Nanobody mutations against a cysteine-rich CPCC protein

A tyrosine on one of the target's helices marked this site, together with an isoleucine and a second tyrosine on strands. The target was a cysteine-rich CPCC protein from Gammaproteobacteria, possibly a single domain of it, and the binder was a 122-residue nanobody. The structures and binding effects described here, however plausible, were predicted and not measured.

Target sequence: MFLDMREESRTVECPCCGYICLKSGEYGEICQICYWEYDEEVEFRGTNPSVLNHGLTLIEARNNFDQFGACEERLVQYCLPPEARKEYKHVSET

Starting nanobody: QVQLVESGGGLVQAGGSLRLSCAASGSISNVHRIGWYRQAPGKQRELVAVITIFGLANYADSVEGRSTISSDNAKNTVYLQLSSLKPEDTAVYYCNAVIPDEDEPGGYDTYWGQGTQVTVSS

Numbering runs sequentially along each chain, without an antibody scheme. In the starting model, the binder's CDR1 loop touched target Ile30, Tyr35, Glu37 and Leu75. CDR2 reached Val51, His54 and the helical Arg74, Leu75 and Tyr78, while CDR3 ran from Ile30 to Tyr78 and Pro81. A script chose the mutations, all in the binder, and each variant was built on and compared with the best design so far, called the template.

Introduced into the starting binder, Asn58 to His was predicted to be neutral for binding. This CDR2 asparagine had hydrogen-bonded to the backbone of target Val51. Histidine instead bonded to the backbone of His54 and lay against both target residues, while binder His32 and Gly106 each lost a contact. Gains and losses apparently cancelled, and the template stayed.

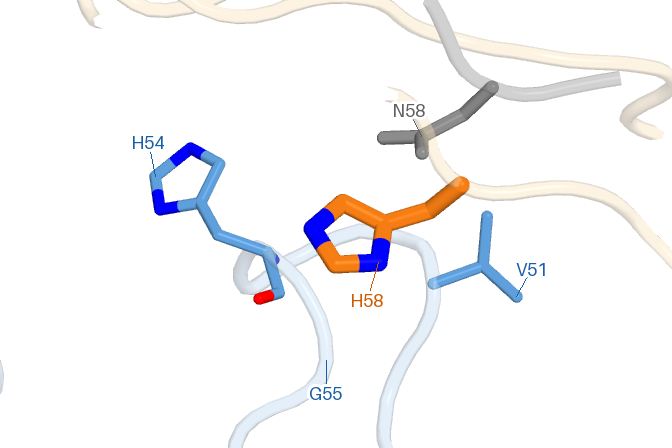
Asn58 to His near target Val51, His54 and Gly55, with the old side chain gray, the new one orange and target residues blue. These views use one predicted model apiece and draw its polar contacts as dashes; the text goes by what most predictions agree on, which may be fewer bonds.

Arg33 to Gly, Thr52 to Asn and Ile53 to Arg together produced predicted binding about equivalent to the template's. The binder sat differently, however. Position 33 gave up its salt bridge to target Glu37, position 52 moved from His54 to Tyr78, and position 53 moved from Tyr78 to Ile30 and Tyr35. This said little about any one mutation in the original orientation, and none was kept.

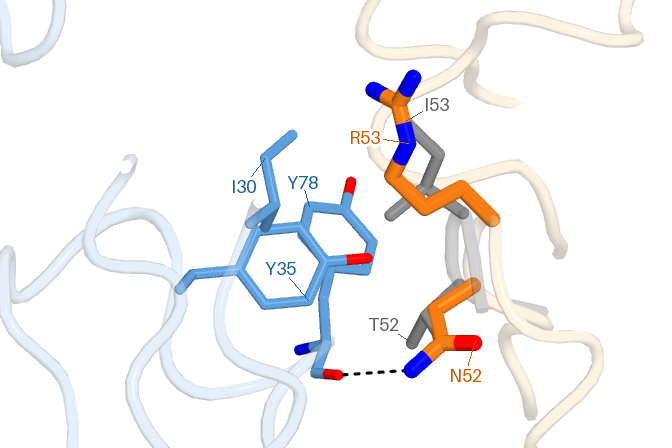
Ile53 to Arg and Thr52 to Asn with target Ile30, Tyr35 and Tyr78, the old binder overlaid on the new pose.

For Tyr108 to Asn, predicted affinity was lower. The CDR3 tyrosine had rested on target Ile30 and hydrogen-bonded to its backbone, whereas the variant could not be placed reliably. Asparagine can form hydrogen bonds, but probably lacked the reach and nonpolar surface to do both jobs.

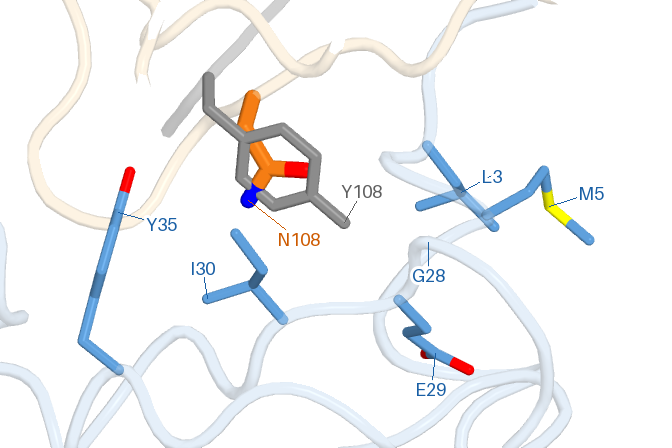
Tyr108 to Asn near target Gly28, Glu29, Ile30 and Tyr35.

Binding under Val98 to Arg was predicted to be severely impaired. Valine, at the base of CDR3, had made a compact hydrophobic contact with target Ile30, and arginine left the complex uncertain. A long, charged side chain was presumably hard to accommodate there.

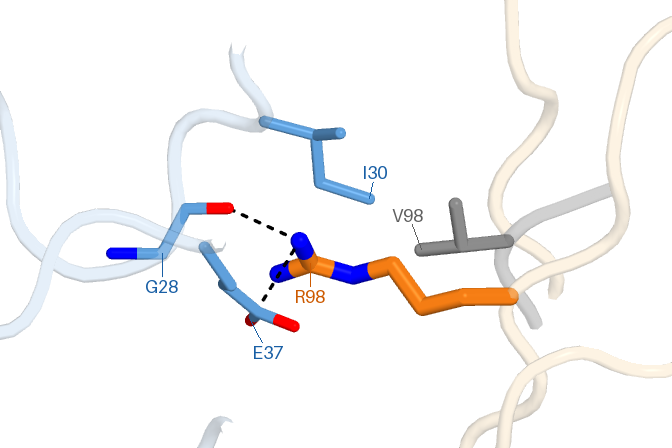
Val98 to Arg beside target Gly28, Ile30 and Glu37.

His32 to Tyr, Ala57 to Thr and Asn58 to Phe probably left the binder holding the target more tightly, by prediction, and this variant became the template. Tyr32 kept the histidine's contacts with target Ile30, Tyr35 and Leu75 and added Tyr78. Phe58 traded the hydrogen bond to Val51 for contact with His54, and position 57 had no steady partner before or after. Binder Thr52 and Phe54 came off His54, and Ile53 off Tyr78. Larger aromatic rings may have covered the site better, but no single mutation could be credited.

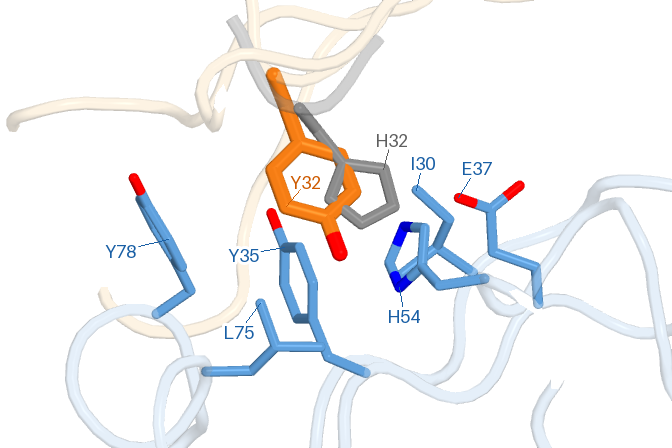
His32 to Tyr among target Ile30, Tyr35, Leu75 and Tyr78.

Introduced into this new template, Gly106 to Ser was a large predicted setback. Serine retained the CDR3 glycine's backbone hydrogen bonds to target Gln32 and Tyr78, and added contact with Gln32, Cys79 and Leu80. Yet binder Tyr32 lost Tyr78 and Val98 lost Ile30. The local gain may have come at the expense of more valuable hydrophobic contacts.

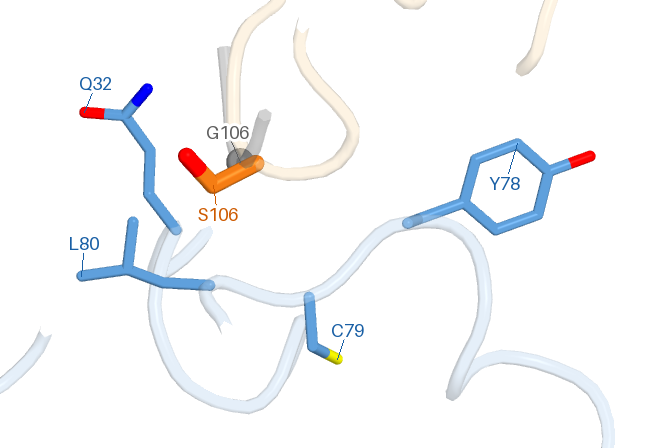
Gly106 to Ser near target Gln32, Tyr78, Cys79 and Leu80.

Pro100 to Ile, compared with the template, produced tighter predicted binding and was carried forward. The CDR3 proline had touched only target Tyr78, while isoleucine reached Tyr35 as well, so its branched hydrocarbon probably fitted the two rings better. The three CDR2 contacts lost earlier also returned. That came with some losses, as binder Tyr32 left Tyr78, and Arg33 gave up a hydrogen bond to the Gly28 backbone and its close packing with Glu37.

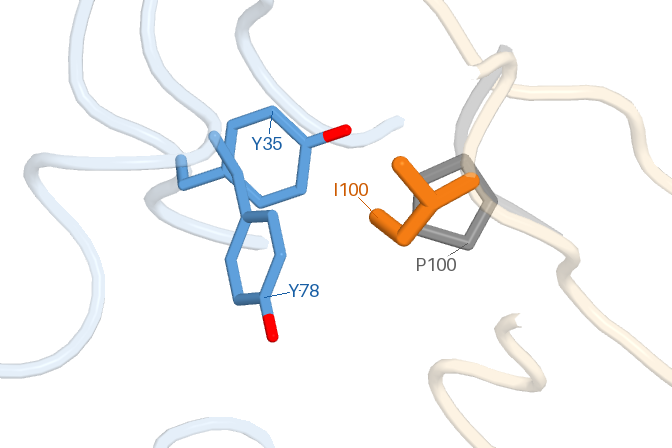
Pro100 to Ile with target Tyr35 and Tyr78.

The Thr110 to Ser variant had a predicted affinity similar to the template's. Neither side chain at this CDR3 position made steady contact with the target, so removing a methyl group had little to affect. Threonine was retained.

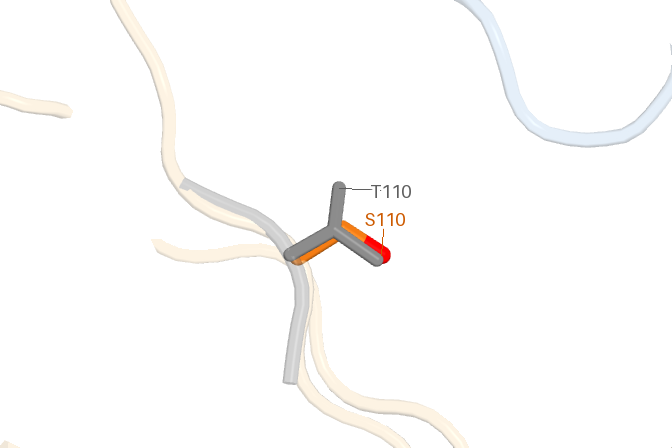
Thr110 to Ser, with no target residue close enough to draw.

Predicted binding under Gly106 to Asp was badly impaired. The glycine had formed a backbone-to-backbone hydrogen bond with target Tyr78, and the variant had no dependable binding position. A carboxylate so close to the target's main chain may have been unfavorable, though the contacts could not establish that.

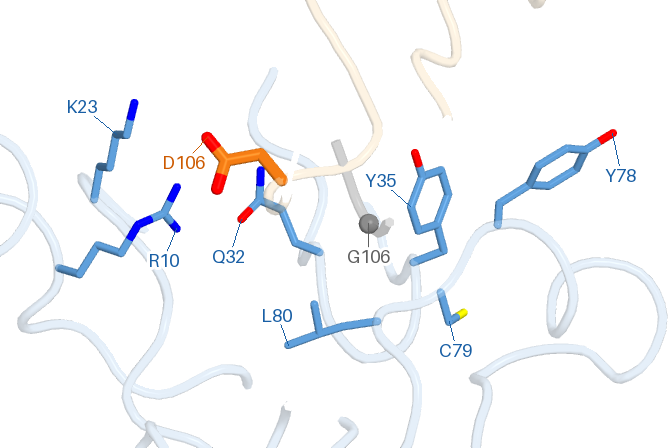
Gly106 to Asp overlaid on the earlier pose, near target Gln32, Tyr35, Tyr78, Cys79 and Leu80.

Tyr32 to Gly, Gly106 to Glu and Tyr108 to Phe were expected to leave the binder attached far less tightly, and no credible complex emerged. Together they removed the ring that lay on target Ile30, Tyr35 and Leu75, put an acid beside Tyr78, and deleted the hydroxyl that likely bonded to the Ile30 backbone. Their separate costs could not be told apart.

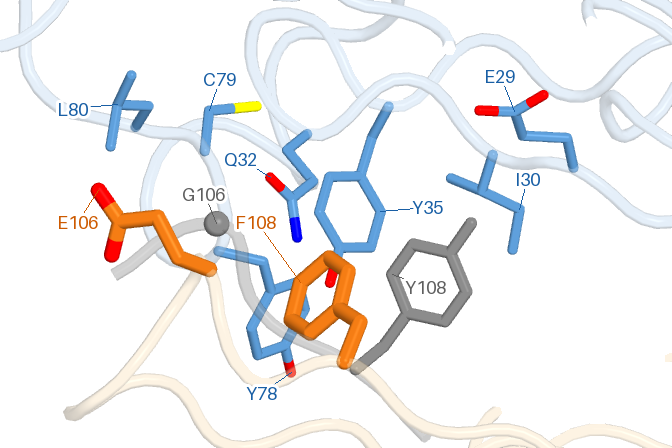
Tyr108 to Phe and Gly106 to Glu overlaid on the earlier pose, near target Ile30, Gln32, Tyr35 and Tyr78.

Introduced alone, Tyr32 to Ser was a major setback for predicted binding, with the binder's placement again unresolved. A small polar side chain presumably could not span target Ile30, Tyr35 and Leu75 as the CDR1 tyrosine had. A hydroxyl without the ring did not suffice.

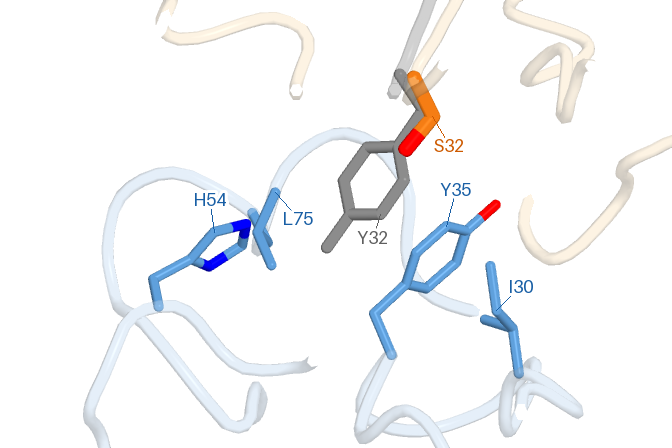
Tyr32 to Ser near target Ile30, Tyr35, His54 and Leu75.

Leu56 to Glu produced tighter computed binding than the template and replaced it. The CDR2 leucine had only grazed target Arg74, whereas glutamate formed a salt bridge with it, which probably accounted for the gain. Binder Tyr32 recovered Tyr78, and Arg33 recovered its Gly28 hydrogen bond and packing with Glu37. Meanwhile Thr52 and Phe54 lost target His54, and Phe58 lost a contact with Val51.

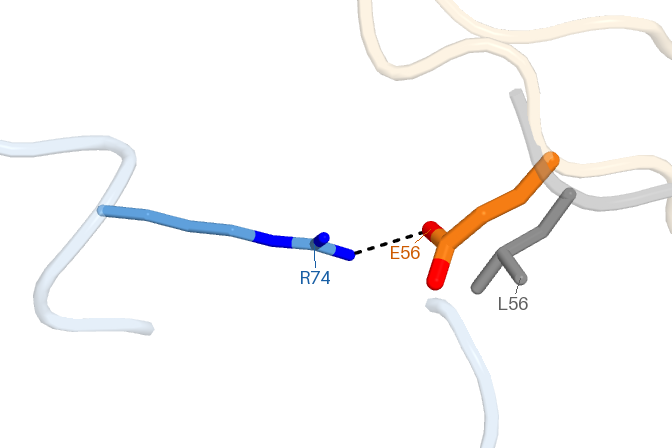
Leu56 to Glu beside target Arg74.

With Tyr108 to Ile, predicted affinity was much lower. Isoleucine still touched target Ile30 and met Tyr35 in place of Gln32, but could not hydrogen-bond to the Ile30 backbone. Binder Tyr32, Arg33 and Gly106 each lost a contact too. Taken with the asparagine result, this suggested that the position needed both the tyrosine's ring and its hydroxyl.

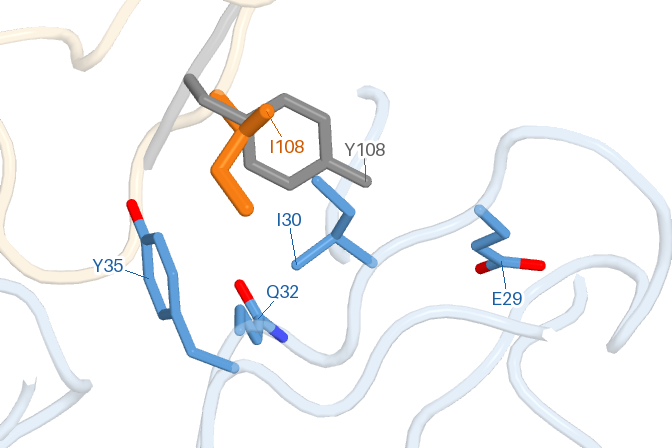
Tyr108 to Ile near target Glu29, Ile30, Gln32 and Tyr35.

Binding under Tyr32 to Ile was computed to be strongly impaired. Isoleucine kept target Tyr35 and Tyr78 but no longer reached Ile30 or Leu75. Binder Gly107 gained a backbone hydrogen bond to Tyr35, while Pro105 slipped off Pro81. Hydrophobicity alone seemed insufficient without the breadth of an aromatic ring.

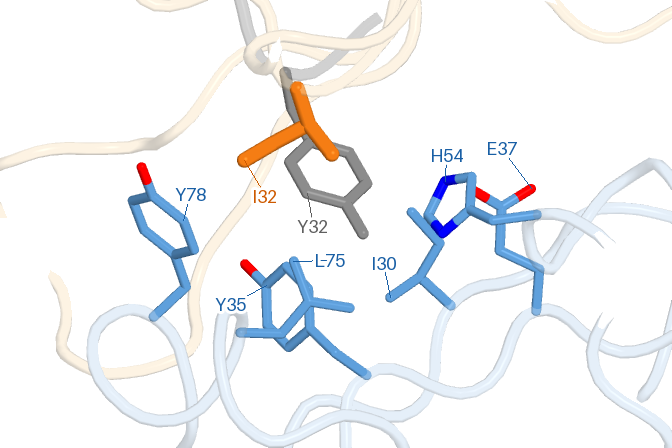
Tyr32 to Ile among target Ile30, Tyr35, Leu75 and Tyr78.

Arg33 to Asn, Pro105 to Val and Gly107 to Glu were predicted to leave the binder holding far less tightly, in no well-defined orientation. Arg33 had paired with target Glu37, Pro105 had rested on Pro81, and Gly107 had just brushed Gln32 and Tyr35. The missing salt bridge was one plausible cause, but the two CDR3 mutations could equally have contributed.

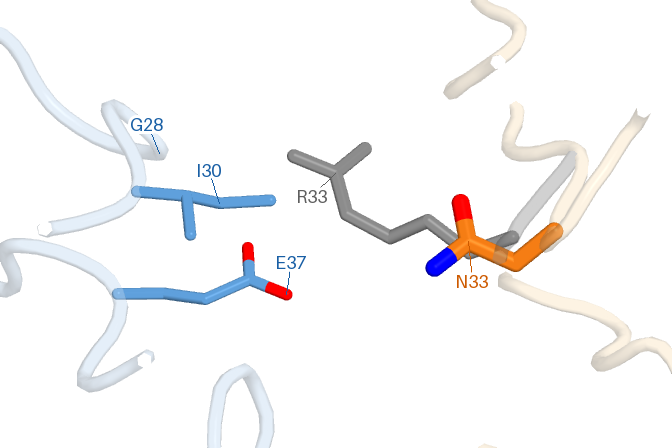
Arg33 to Asn overlaid on the earlier pose, near target Gly28, Ile30 and Glu37.

Introduced by itself, Arg33 to Asp was a severe predicted setback. The salt bridge to target Glu37 and the hydrogen bond to the Gly28 backbone gave way to two neighboring negative charges, which likely repelled each other. A new hydrogen bond from aspartate to His54 did not compensate, and binder Tyr32 also lost Tyr78.

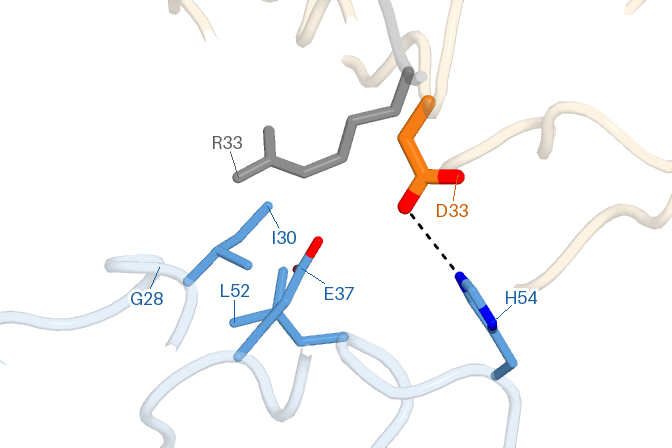
Arg33 to Asp near target Gly28, Glu37 and His54.

Tyr59 to Gln produced modelled binding much like the template's and was not adopted. Both side chains at this CDR2 position made only glancing contact with target Val51, so the ring apparently contributed little.

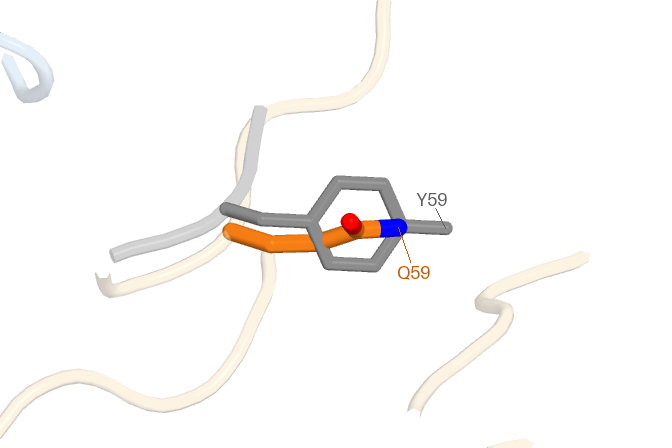
Tyr59 to Gln, with no target residue near enough to be shown.

For Pro105 to Glu, predicted affinity was similar and the template was unchanged. Glutamate lay against target Pro81 as proline had, suggesting that this CDR3 contact did not depend on a ring or an uncharged side chain.

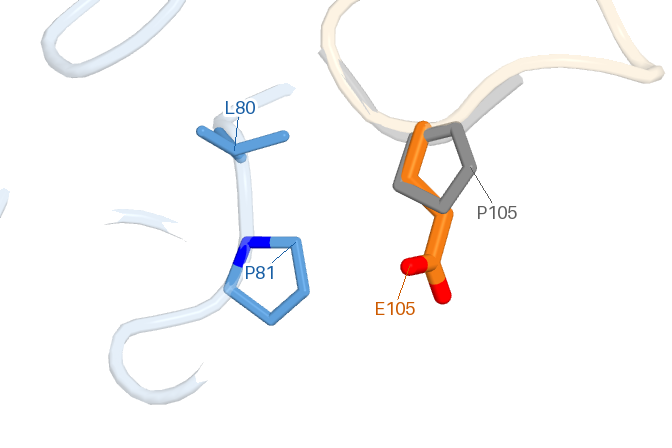
Pro105 to Glu beside target Leu80 and Pro81.

Predicted binding under Gly106 to Ile was roughly preserved, and glycine stayed. Isoleucine exchanged the backbone hydrogen bonds to target Tyr35 and Tyr78 for packing against Tyr78, while binder Pro105 shifted from Pro81 to Leu80. The position could therefore hold a side chain. Nonpolar contact may have repaid the lost bonds, although the contacts did not fully explain why serine fared so much worse.

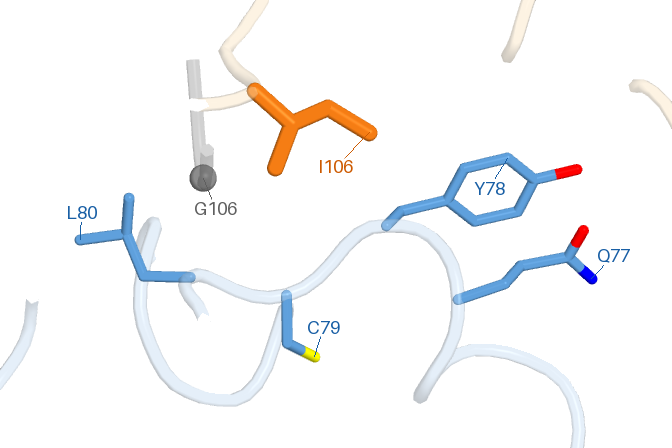
Gly106 to Ile near target Gln77, Tyr78, Cys79 and Leu80, the old binder overlaid on the new pose.

The best design overall carried His32 to Tyr, Leu56 to Glu, Ala57 to Thr, Asn58 to Phe and Pro100 to Ile. It was predicted to bind far better than the starting nanobody, with a confidently modelled interface. Its framework also took part, with Tyr37 against target Tyr27 and Leu47 against Tyr27, Val51 and Leu52.

Final nanobody: QVQLVESGGGLVQAGGSLRLSCAASGSISNVYRIGWYRQAPGKQRELVAVITIFGETFYADSVEGRSTISSDNAKNTVYLQLSSLKPEDTAVYYCNAVIIDEDEPGGYDTYWGQGTQVTVSS

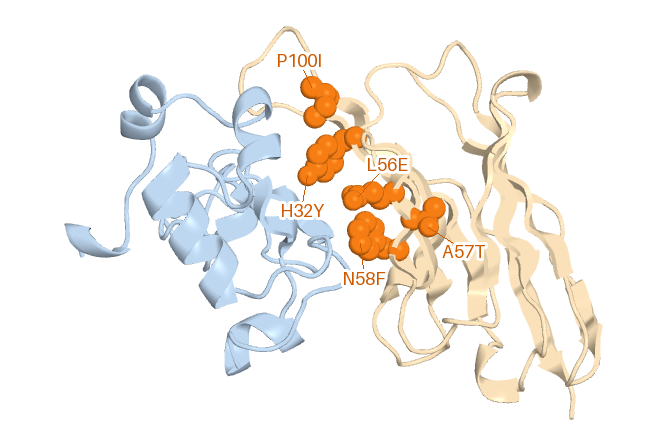
The whole final complex, with the target pale blue, the binder pale orange and side chains differing from the start as orange spheres.

The predictions favored a binder that covered the target's hydrophobic patch of Ile30, Tyr35, Leu75 and Tyr78. That meant a broad aromatic side chain at binder position 32, valine at 98, isoleucine at 100, and a tyrosine at 108 able both to cover Ile30 and to bond to its backbone. Around this patch they favored complementary charges, with binder Arg33 facing Glu37 and Glu56 facing Arg74. Binder Phe54 on Arg74 and Leu75, and Phe58 on His54, added contacts whose individual value was not established. Glycine at 106 supplied backbone hydrogen bonds, with isoleucine a comparable alternative, and positions 59, 105 and 110 tolerated the mutations tried. By the same predictions, the things to avoid were smaller, nonaromatic side chains at 32 or 108, arginine at 98, an acid facing Glu37, and serine or an acid at 106.